The nanobody studied here covers a mostly helical surface of a RidA family protein from Rhodospirillales. Aromatic side chains lie in the middle of this surface, with charged residues around them and an acidic loop to one side. All structures and changes in binding described here come from computer prediction, with nothing measured in the lab.

Target sequence: MKMINHQPATVHKPFSAYALATEVQDATRWLHISGQVGADSDGNPVEGIEGQLEAIFFKLGEILKEAGMDRTNLVKITIFLTRAEDAGVMRKVRDRFMAGHLCASSLLIVAGLSSPNWLAEVEAVAAA

Starting nanobody: DVQLQESGGGLVQAGGSLRLSCAASGSVDILLVMGWWRQAPGKEREFVARIYISGSTELADSVKGRFTISIDSAENTLALQMNRLKPEDTAVYYCFAFGSEEYWGQGTQVTVSS

Structure prediction before any mutation:
């Protein structure tokens, strides 16, 4: 499998640590990861946005590992926040998890998630 | 890269206490979660406790009220305070850390005699 990030000269650079496009060539497996919310192992909300994001990315990493993948297989992530002021802490936690890996990304501020207790949700696509 | 080294295991009587420590070194600034897992002879490795780097904690039901997990950020040291130990707590205890990858220590033996 080959993964290529594109940056057209005529398009502005990304606003943070993501790629404008991630192209996948010759993938034999695709993994679609359901949106993860900031729940602990009992399904209760982890306290605060930073803790919820830490739990989210921990779960993404465990899901990737179960499929024999890691963060470097991530092609696209989509991040849903309920509050615009949390974008900075989201970038901090995301960047720790990604550890220099760049992929396609969308960030949306939404009116709500499945419960008011969830401050964030992340879905992802990976390939190998 | 992150390296984990456990200490503080040993032999203790039932009802006693032990404090496990895990020193983390290397690129520890990438960590999101740290914790403890254990494996008893002939059993699967099981979750004991975890701490999200932002401070939230989670404990397995079997150790709630008896064990406490904490981080000393000045020394990059994870601790597990184990009180009111029972023979069923006998296991190898593994320090665990997560960031972009999983990191495991080599384990420390805890033996609780009846």
């Amino acid at each position: 499998m080959k993964m290529i990030n594109h940056q057209p000269a005529t398009v502005h650079k990304p606003f943070s640590a993501y790629a404008l496009a991630t192209e996948v060539q010759d993938a034999t497996r695709w993994l679609h990861i359901s949106g993860q919310v900031g729940a602990d192992s009992d399904g209760n909300p982890v306290e605060g946005i930073e803790g919820q994001l830490e739990a989210i990315f921990f779960k993404l990493g465990e899901i990737l590992k179960e499929a024999g993948m890691d963060r470097t297989n991530l092609v696209k992530i989509t991040i849903f926040l309920t509050r615009a002021e949390d974008a900075g802490v989201m970038r901090k936690v995301r960047d720790r998890f990604m550890a220099g890996h760049l992929c396609a990304s969308s960030l949306l501020i939404v009116a709500g998630l499945s419960s008011p207790n969830w401050l964030a949700e992340v879905e992802a696509v990976a390939a190998a | 890269d992150v390296q984990l080294q456990e200490s503080g295991g040993g032999l203790v009587q039932a009802g006693g206490s032990l404090r496990l420590s895990c020193a983390a070194s290397g690129s520890v600034d990438i960590l999101l979660v740290m914790g403890w897992w254990r494996q008893a002879p002939g059993k699967e490795r099981e979750f004991v406790a975890r701490i999200y780097i932002s401070g939230s904690t989670e404990l397995a039901d079997s150790v709630k009220g008896r064990f406490t997990i904490s981080i000393d950020s000045a020394e990059n040291t994870l601790a597990l305070q184990m009180n009111r130990l029972k023979p069923e707590d006998t296991a190898v205890y593994y320090c665990f850390a997560f960031g972009s990858e999983e990191y495991w220590g080599q384990g420390t033996q805890v033996t609780v005699s009846s």

Residues are numbered sequentially along each chain, with no antibody numbering scheme. At the outset, the binder's CDR1 and CDR3 meet the target's Phe58 and Phe97, while CDR2 runs from the target's Glu54 to the loop around Asp40. Each candidate adds substitutions to the best design so far and is compared with it.

## Candidate 1

D29V and V33R alter CDR1, where Asp29 grazes the target's Arg96 and Val33 rests on its Phe58. S100G removes a CDR3 side chain that meets target Arg71.

The candidate comes out behind in the prediction, with no reliable binding pose, so the starting design stays. Arginine may be too long and polar for Val33's place against an aromatic ring, though any of the three changes could be responsible.

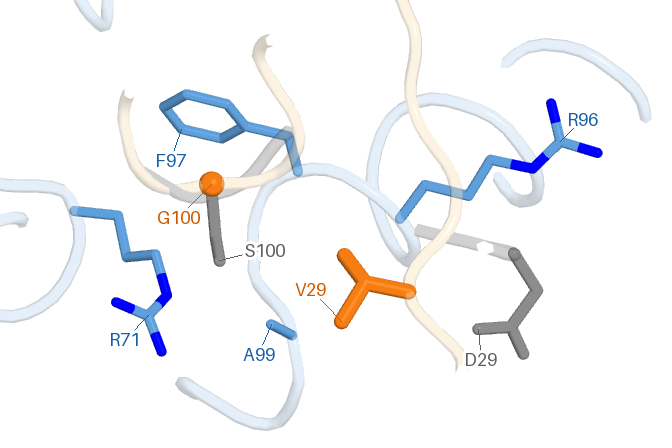
S100G and D29V overlaid on the earlier pose near target Arg71, Arg96 and Phe97, with old side chains gray, new ones orange and target residues blue. In every panel, a dashed line is a polar contact in that particular model; some don't hold up in repeat predictions, and the text doesn't count them.

## Candidate 2

I30K changes a CDR1 residue at the edge of target Arg96, and Y52K replaces a CDR2 ring lying on target Val46, Glu54 and Ala55. In CDR3, E102Y replaces a glutamate that forms a salt bridge with target Lys65 but also sits near Glu62.

The prediction puts this candidate behind and cannot place it with confidence. Giving up both a broad ring contact and a salt bridge plausibly outweighs any relief from repulsion by Glu62.

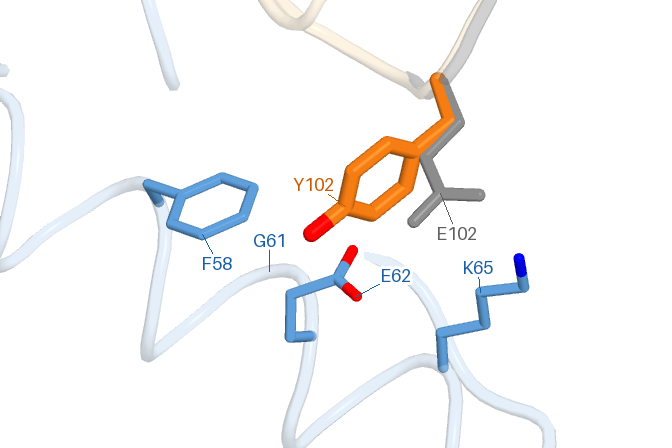
E102Y overlaid on the earlier pose, with target Glu62 and Lys65.

## Candidate 3

L32A shortens a CDR1 leucine that nestles among the target's Glu54, Arg96 and Phe97.

It falls behind in the prediction, and no dependable pose emerges. Because the substitution stands alone, the loss belongs to this position. Leucine probably fills the space between the Phe97 ring and the carbon stems of the two charged residues, which alanine's methyl group cannot span.

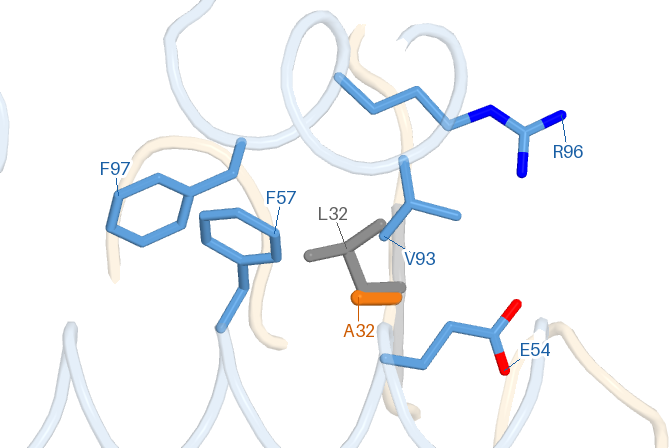
L32A overlaid on the earlier pose, among target Glu54, Arg96 and Phe97.

## Candidate 4

S100W puts the largest side chain in place of the CDR3 serine that touches target Arg71.

This candidate also comes out behind, without a settled pose. Tryptophan can stack well against arginine, but here it may lack room or disturb the turn of the loop.

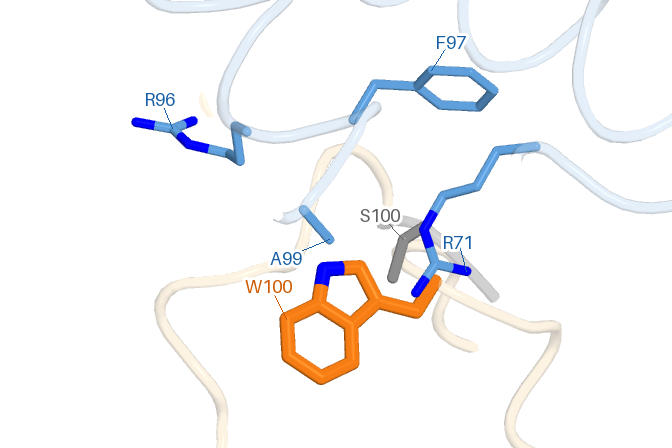
S100W with target Arg71, Arg96 and Phe97.

## Candidate 5

L32D charges the CDR1 position between target Glu54, Arg96 and Phe97. Y52F removes the hydroxyl from the ring over target Val46 and Ala55, and F98I replaces a CDR3 ring that contacts target Phe58, Gly61 and Phe97.

The model ranks the combination behind and finds no convincing pose. Aspartate is a likely contributor, being shorter than leucine and of the same charge as Glu54. The subtler Y52F cannot be judged in this company.

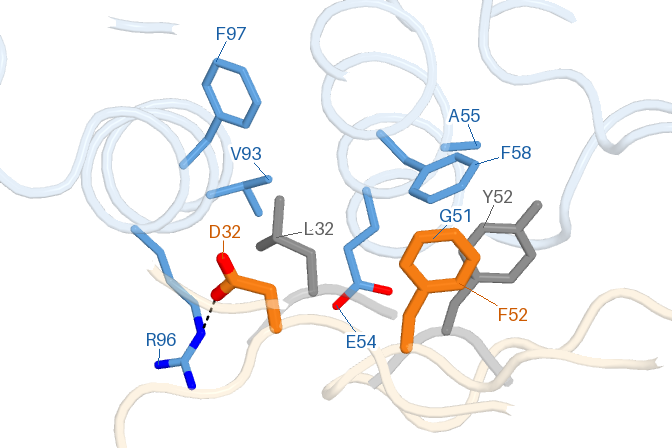
Y52F and L32D with target Glu54, Ala55, Arg96 and Phe97.

## Candidate 6

L32K puts a positive charge where leucine meets target Glu54, Arg96 and Phe97, while E102W replaces the binder's salt-bridge partner for target Lys65.

The pair lands behind in the prediction, its pose uncertain. Lysine might pair with Glu54, but it would also face Arg96 and suit Phe97 less well than leucine does. The missing salt bridge could matter too.

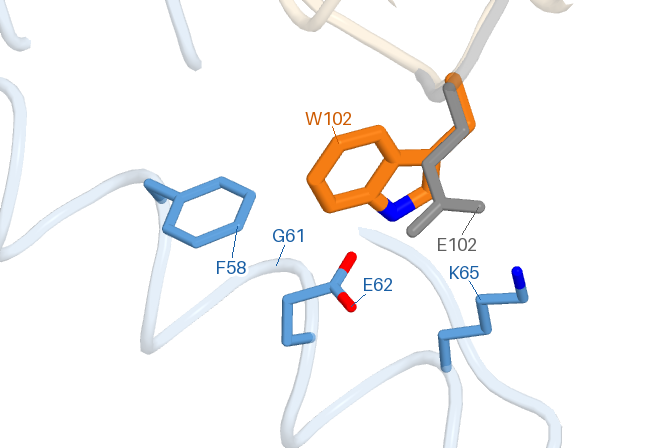
E102W overlaid on the earlier pose, beside target Glu62 and Lys65.

## Candidate 7

Both substitutions are in CDR3. F96I replaces a ring that leans on target Phe58, and G99A adds a methyl group to a glycine that only brushes target Phe97.

The candidate trails the best design so far, and the model cannot dock it reliably. Isoleucine gives up contact between two rings, and alanine may restrict a backbone shape that glycine allows. Either could account for the result.

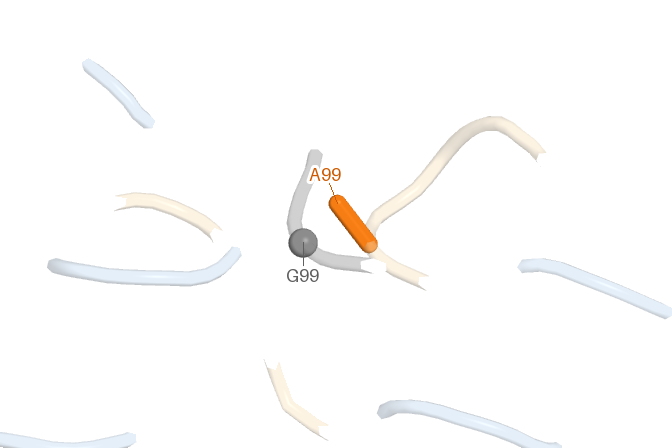
G99A, with no target residue close enough to be drawn.

## Candidate 8

Y52V shrinks the CDR2 residue covering target Val46, Glu54 and Ala55. E58N neutralizes a CDR2 glutamate that hydrogen-bonds to target Ser41 while lying close to the like-charged Asp40.

In the prediction it comes out behind, with no trustworthy pose. Valine probably covers too little of the tyrosine's patch, which could hide any benefit from removing the charge.

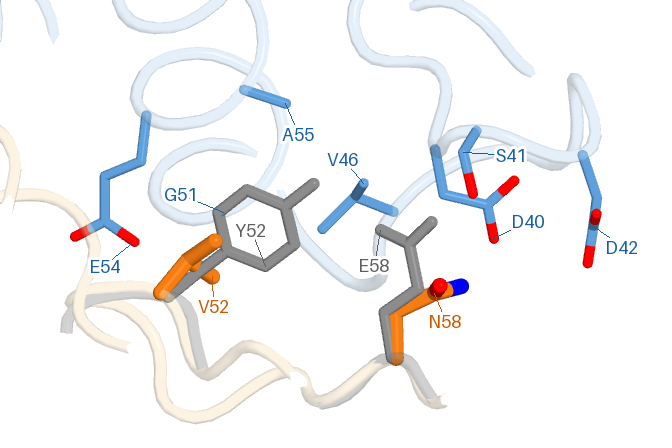
Y52V and E58N overlaid on the earlier pose, with target Asp40, Ser41, Val46 and Ala55.

## Candidate 9

Y52N places a small polar group where tyrosine meets target Val46, Glu54 and Ala55. F98W enlarges the ring against target Phe58, Gly61 and Phe97, and G99A changes its neighbor, which skims Phe97.

These substitutions leave the candidate behind and its placement unresolved. Asparagine offers little nonpolar surface, and two enlargements side by side may crowd CDR3, but their effects cannot be separated.

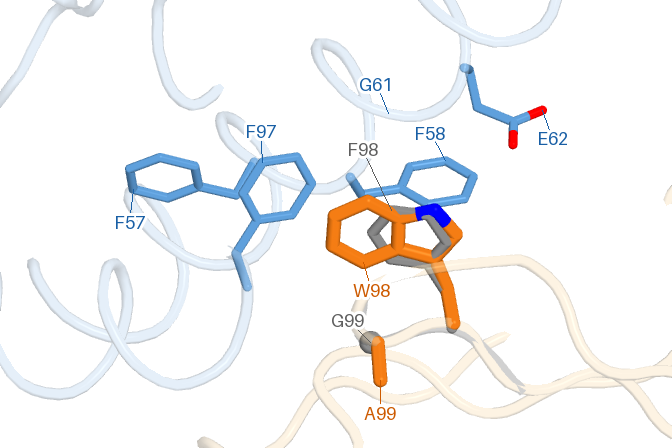
F98W and G99A overlaid on the earlier pose, near target Phe58, Gly61 and Phe97.

## Candidate 10

V28D changes a CDR1 residue with no lasting target contact. I53G strips the side chain from a CDR2 residue whose backbone hydrogen-bonds to target Glu54, and F98Y adds a hydroxyl to the ring on target Phe58, Gly61 and Phe97.

The prediction places it behind, again without a firm pose. Glycine could loosen the backbone that holds Glu54, and aspartate could unsettle CDR1, but no single cause is established.

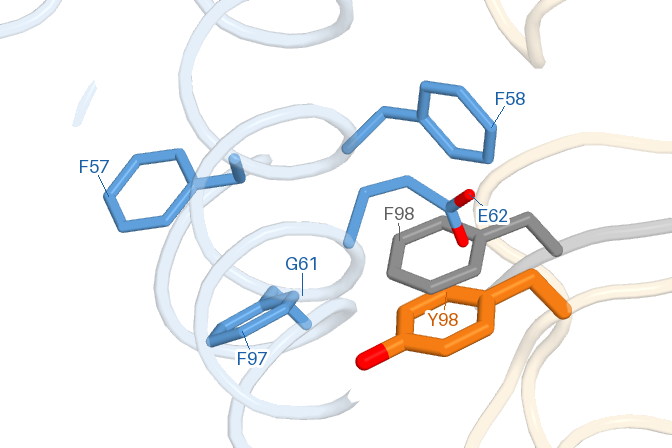
F98Y with target Phe58, Gly61 and Phe97.

## Candidate 11

I53M exchanges a branched side chain for a flexible, unbranched one at the CDR2 position whose backbone binds target Glu54.

The candidate comes out far ahead in the prediction and becomes the best design so far. Met53 makes the same backbone hydrogen bond, so the contacts do not explain the gain. Methionine may let the loop settle more comfortably while keeping the bulk that glycine lacks.

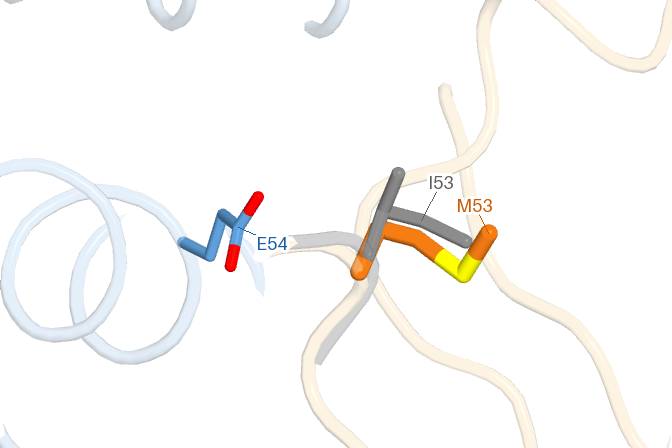
I53M next to target Glu54.

## Candidate 12

On the Met53 design, L31F enlarges a CDR1 residue that grazes target Arg96, and S56A changes a CDR2 serine hydrogen-bonded to the backbone of target Glu47. F98Y adds a hydroxyl to the ring against target Phe58, Gly61 and Phe97.

This set moves ahead in the prediction, and all three substitutions are carried forward. The backbone of Phe31 now hydrogen-bonds to Arg96, Ala56 only skims target Val46 and Glu47, and Tyr98 keeps the same neighbors. A better-seated CDR1 may outweigh the lost serine bond, although the credit cannot be divided.

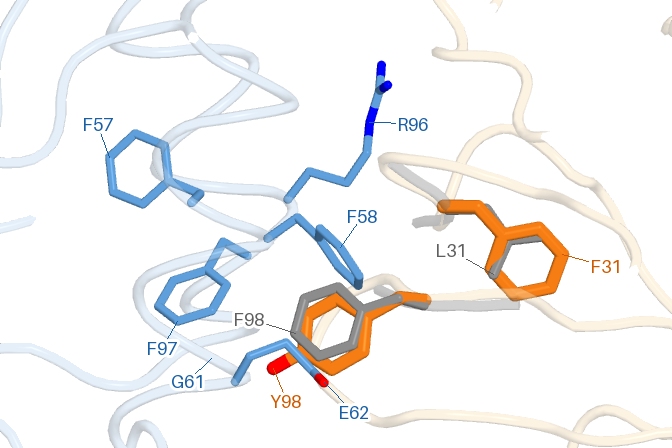
F98Y and L31F with target Phe58, Arg96 and Phe97.

## Candidate 13

E58H replaces the CDR2 glutamate that hydrogen-bonds to target Ser41 and now lies near both Asp40 and Asp42. Y98F restores the original ring against target Phe58, Gly61 and Phe97.

The candidate comes out ahead and takes over as the best design so far. His58 rests against both aspartates without the Ser41 bonds, and Phe98 keeps the contacts that tyrosine had. The binder's Arg50 gains a salt bridge to Asp40, its Tyr52 contacts and hydrogen-bonds to the same residue, and its Asp61 no longer lies near Asp42.

Removing a negative charge probably lets the acidic loop engage CDR2 more fully. The new contacts point to His58, but the reversion may contribute.

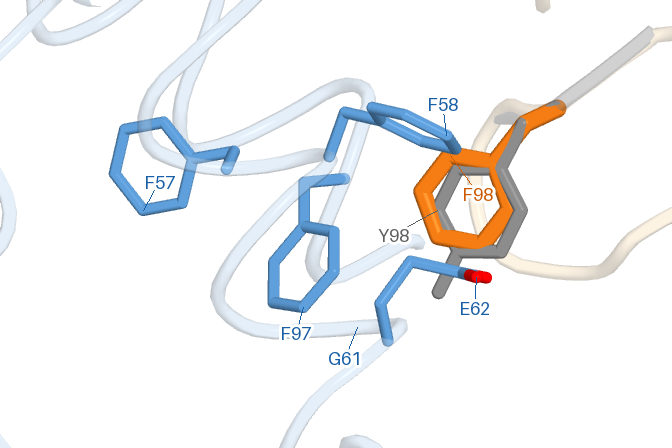
Y98F with target Phe58, Gly61 and Phe97.

## Candidate 14

L32N replaces the leucine now touching target Glu54, Phe57, Arg96 and Phe97. Y52E replaces the tyrosine that bonds to target Asp40 and covers Val46, Glu54 and Ala55. F98Y again alters the ring on target Phe58, Gly61 and Phe97.

The prediction puts it far behind, with no credible pose, and it is set aside. Since Tyr98 was tolerated earlier, suspicion falls on the other two. Asparagine brings a polar group into a nonpolar contact, and glutamate would sit between two target acids.

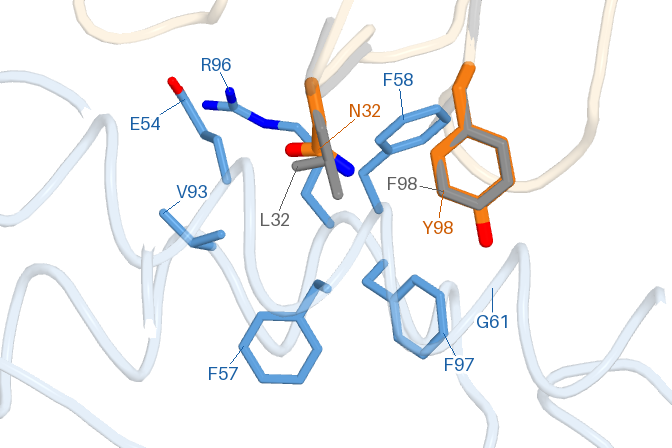
F98Y and L32N overlaid on the earlier pose, with target Phe57, Phe58, Arg96 and Phe97.

## Candidate 15

F31Y adds a hydroxyl to the residue whose backbone bonds to target Arg96, and V33I lengthens the side chain on target Phe58. R50N replaces the CDR2 arginine paired with target Asp40.

This candidate comes out far behind in the prediction and is not kept. Ile33 still meets Phe58, but Tyr31 merely grazes Arg96, and Asn50 holds no stable contact. The binder's Tyr52 loses Asp40, and its Asp61 is again near Asp42. A new hydrogen bond from His58 to Asp42 does not make up the difference. The likely costs are the dismantled network around Asp40 and the lost CDR1 bond.

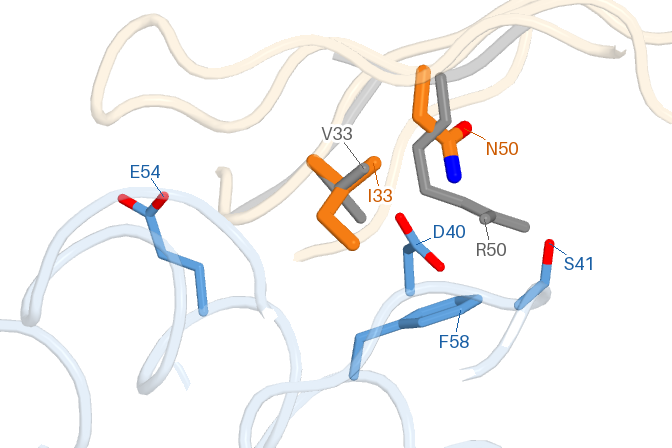
V33I and R50N with target Asp40, Ser41 and Phe58.

## Candidate 16

R50A cuts back the arginine that forms a salt bridge with target Asp40, and F98I replaces the ring lying on target Phe58, Gly61 and Phe97.

It ends far behind in the prediction, with no clear pose. Both Arg50 replacements belong to losing candidates, as do both uses of Ile98. This suggests that the charge and the ring each matter, though neither is tested alone.

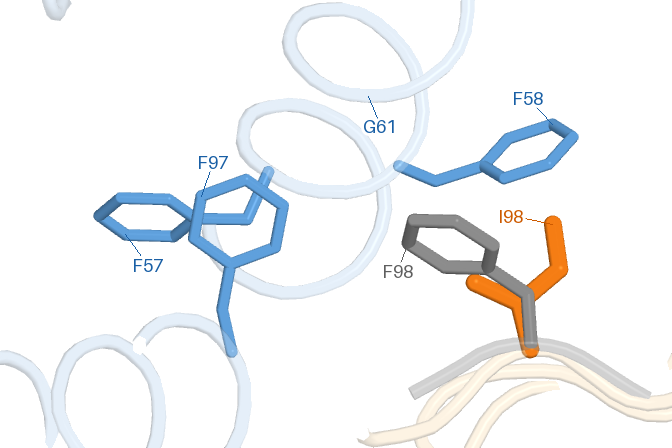
F98I overlaid on the earlier pose, near target Phe58, Gly61 and Phe97.

## What this target wants from a binder

The best design overall is candidate 13, which carries L31F, I53M, S56A and E58H. It comes out far ahead of the start in the prediction, and its interface is modelled with confidence.

Final nanobody: DVQLQESGGGLVQAGGSLRLSCAASGSVDIFLVMGWWRQAPGKEREFVARIYMSGATHLADSVKGRFTISIDSAENTLALQMNRLKPEDTAVYYCFAFGSEEYWGQGTQVTVSS

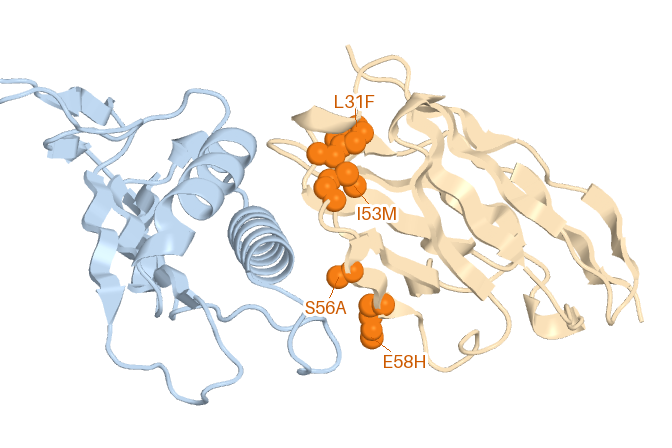
The whole final complex, with the target pale blue, the binder pale orange and side chains that differ from the start as orange spheres.

The predictions favor nonpolar side chains against the target's Phe57, Phe58 and Phe97. The binder supplies Leu32, Val33, Phe96 and a phenylalanine or tyrosine at 98. Shrinking Leu32 is costly on its own, and every candidate with a polar residue there falls behind.

Along the target's Glu54 and acidic loop, the predictions favor methionine at binder position 53, the clearest single gain, next to Ser54, which also hydrogen-bonds to Glu54. They also favor Arg50 and Tyr52 holding target Asp40, with histidine in place of glutamate at 58, though evidence for these comes from combined substitutions.

Around the rim, the best design uses the backbones of Asp29 and Phe31 to bind target Arg96, a small Ser100 against Arg71, and Glu102 to pair with Lys65. The predictions argue against tryptophan at 100, acidic side chains facing the target's aspartates, and trading the central rings and leucine for smaller or charged residues.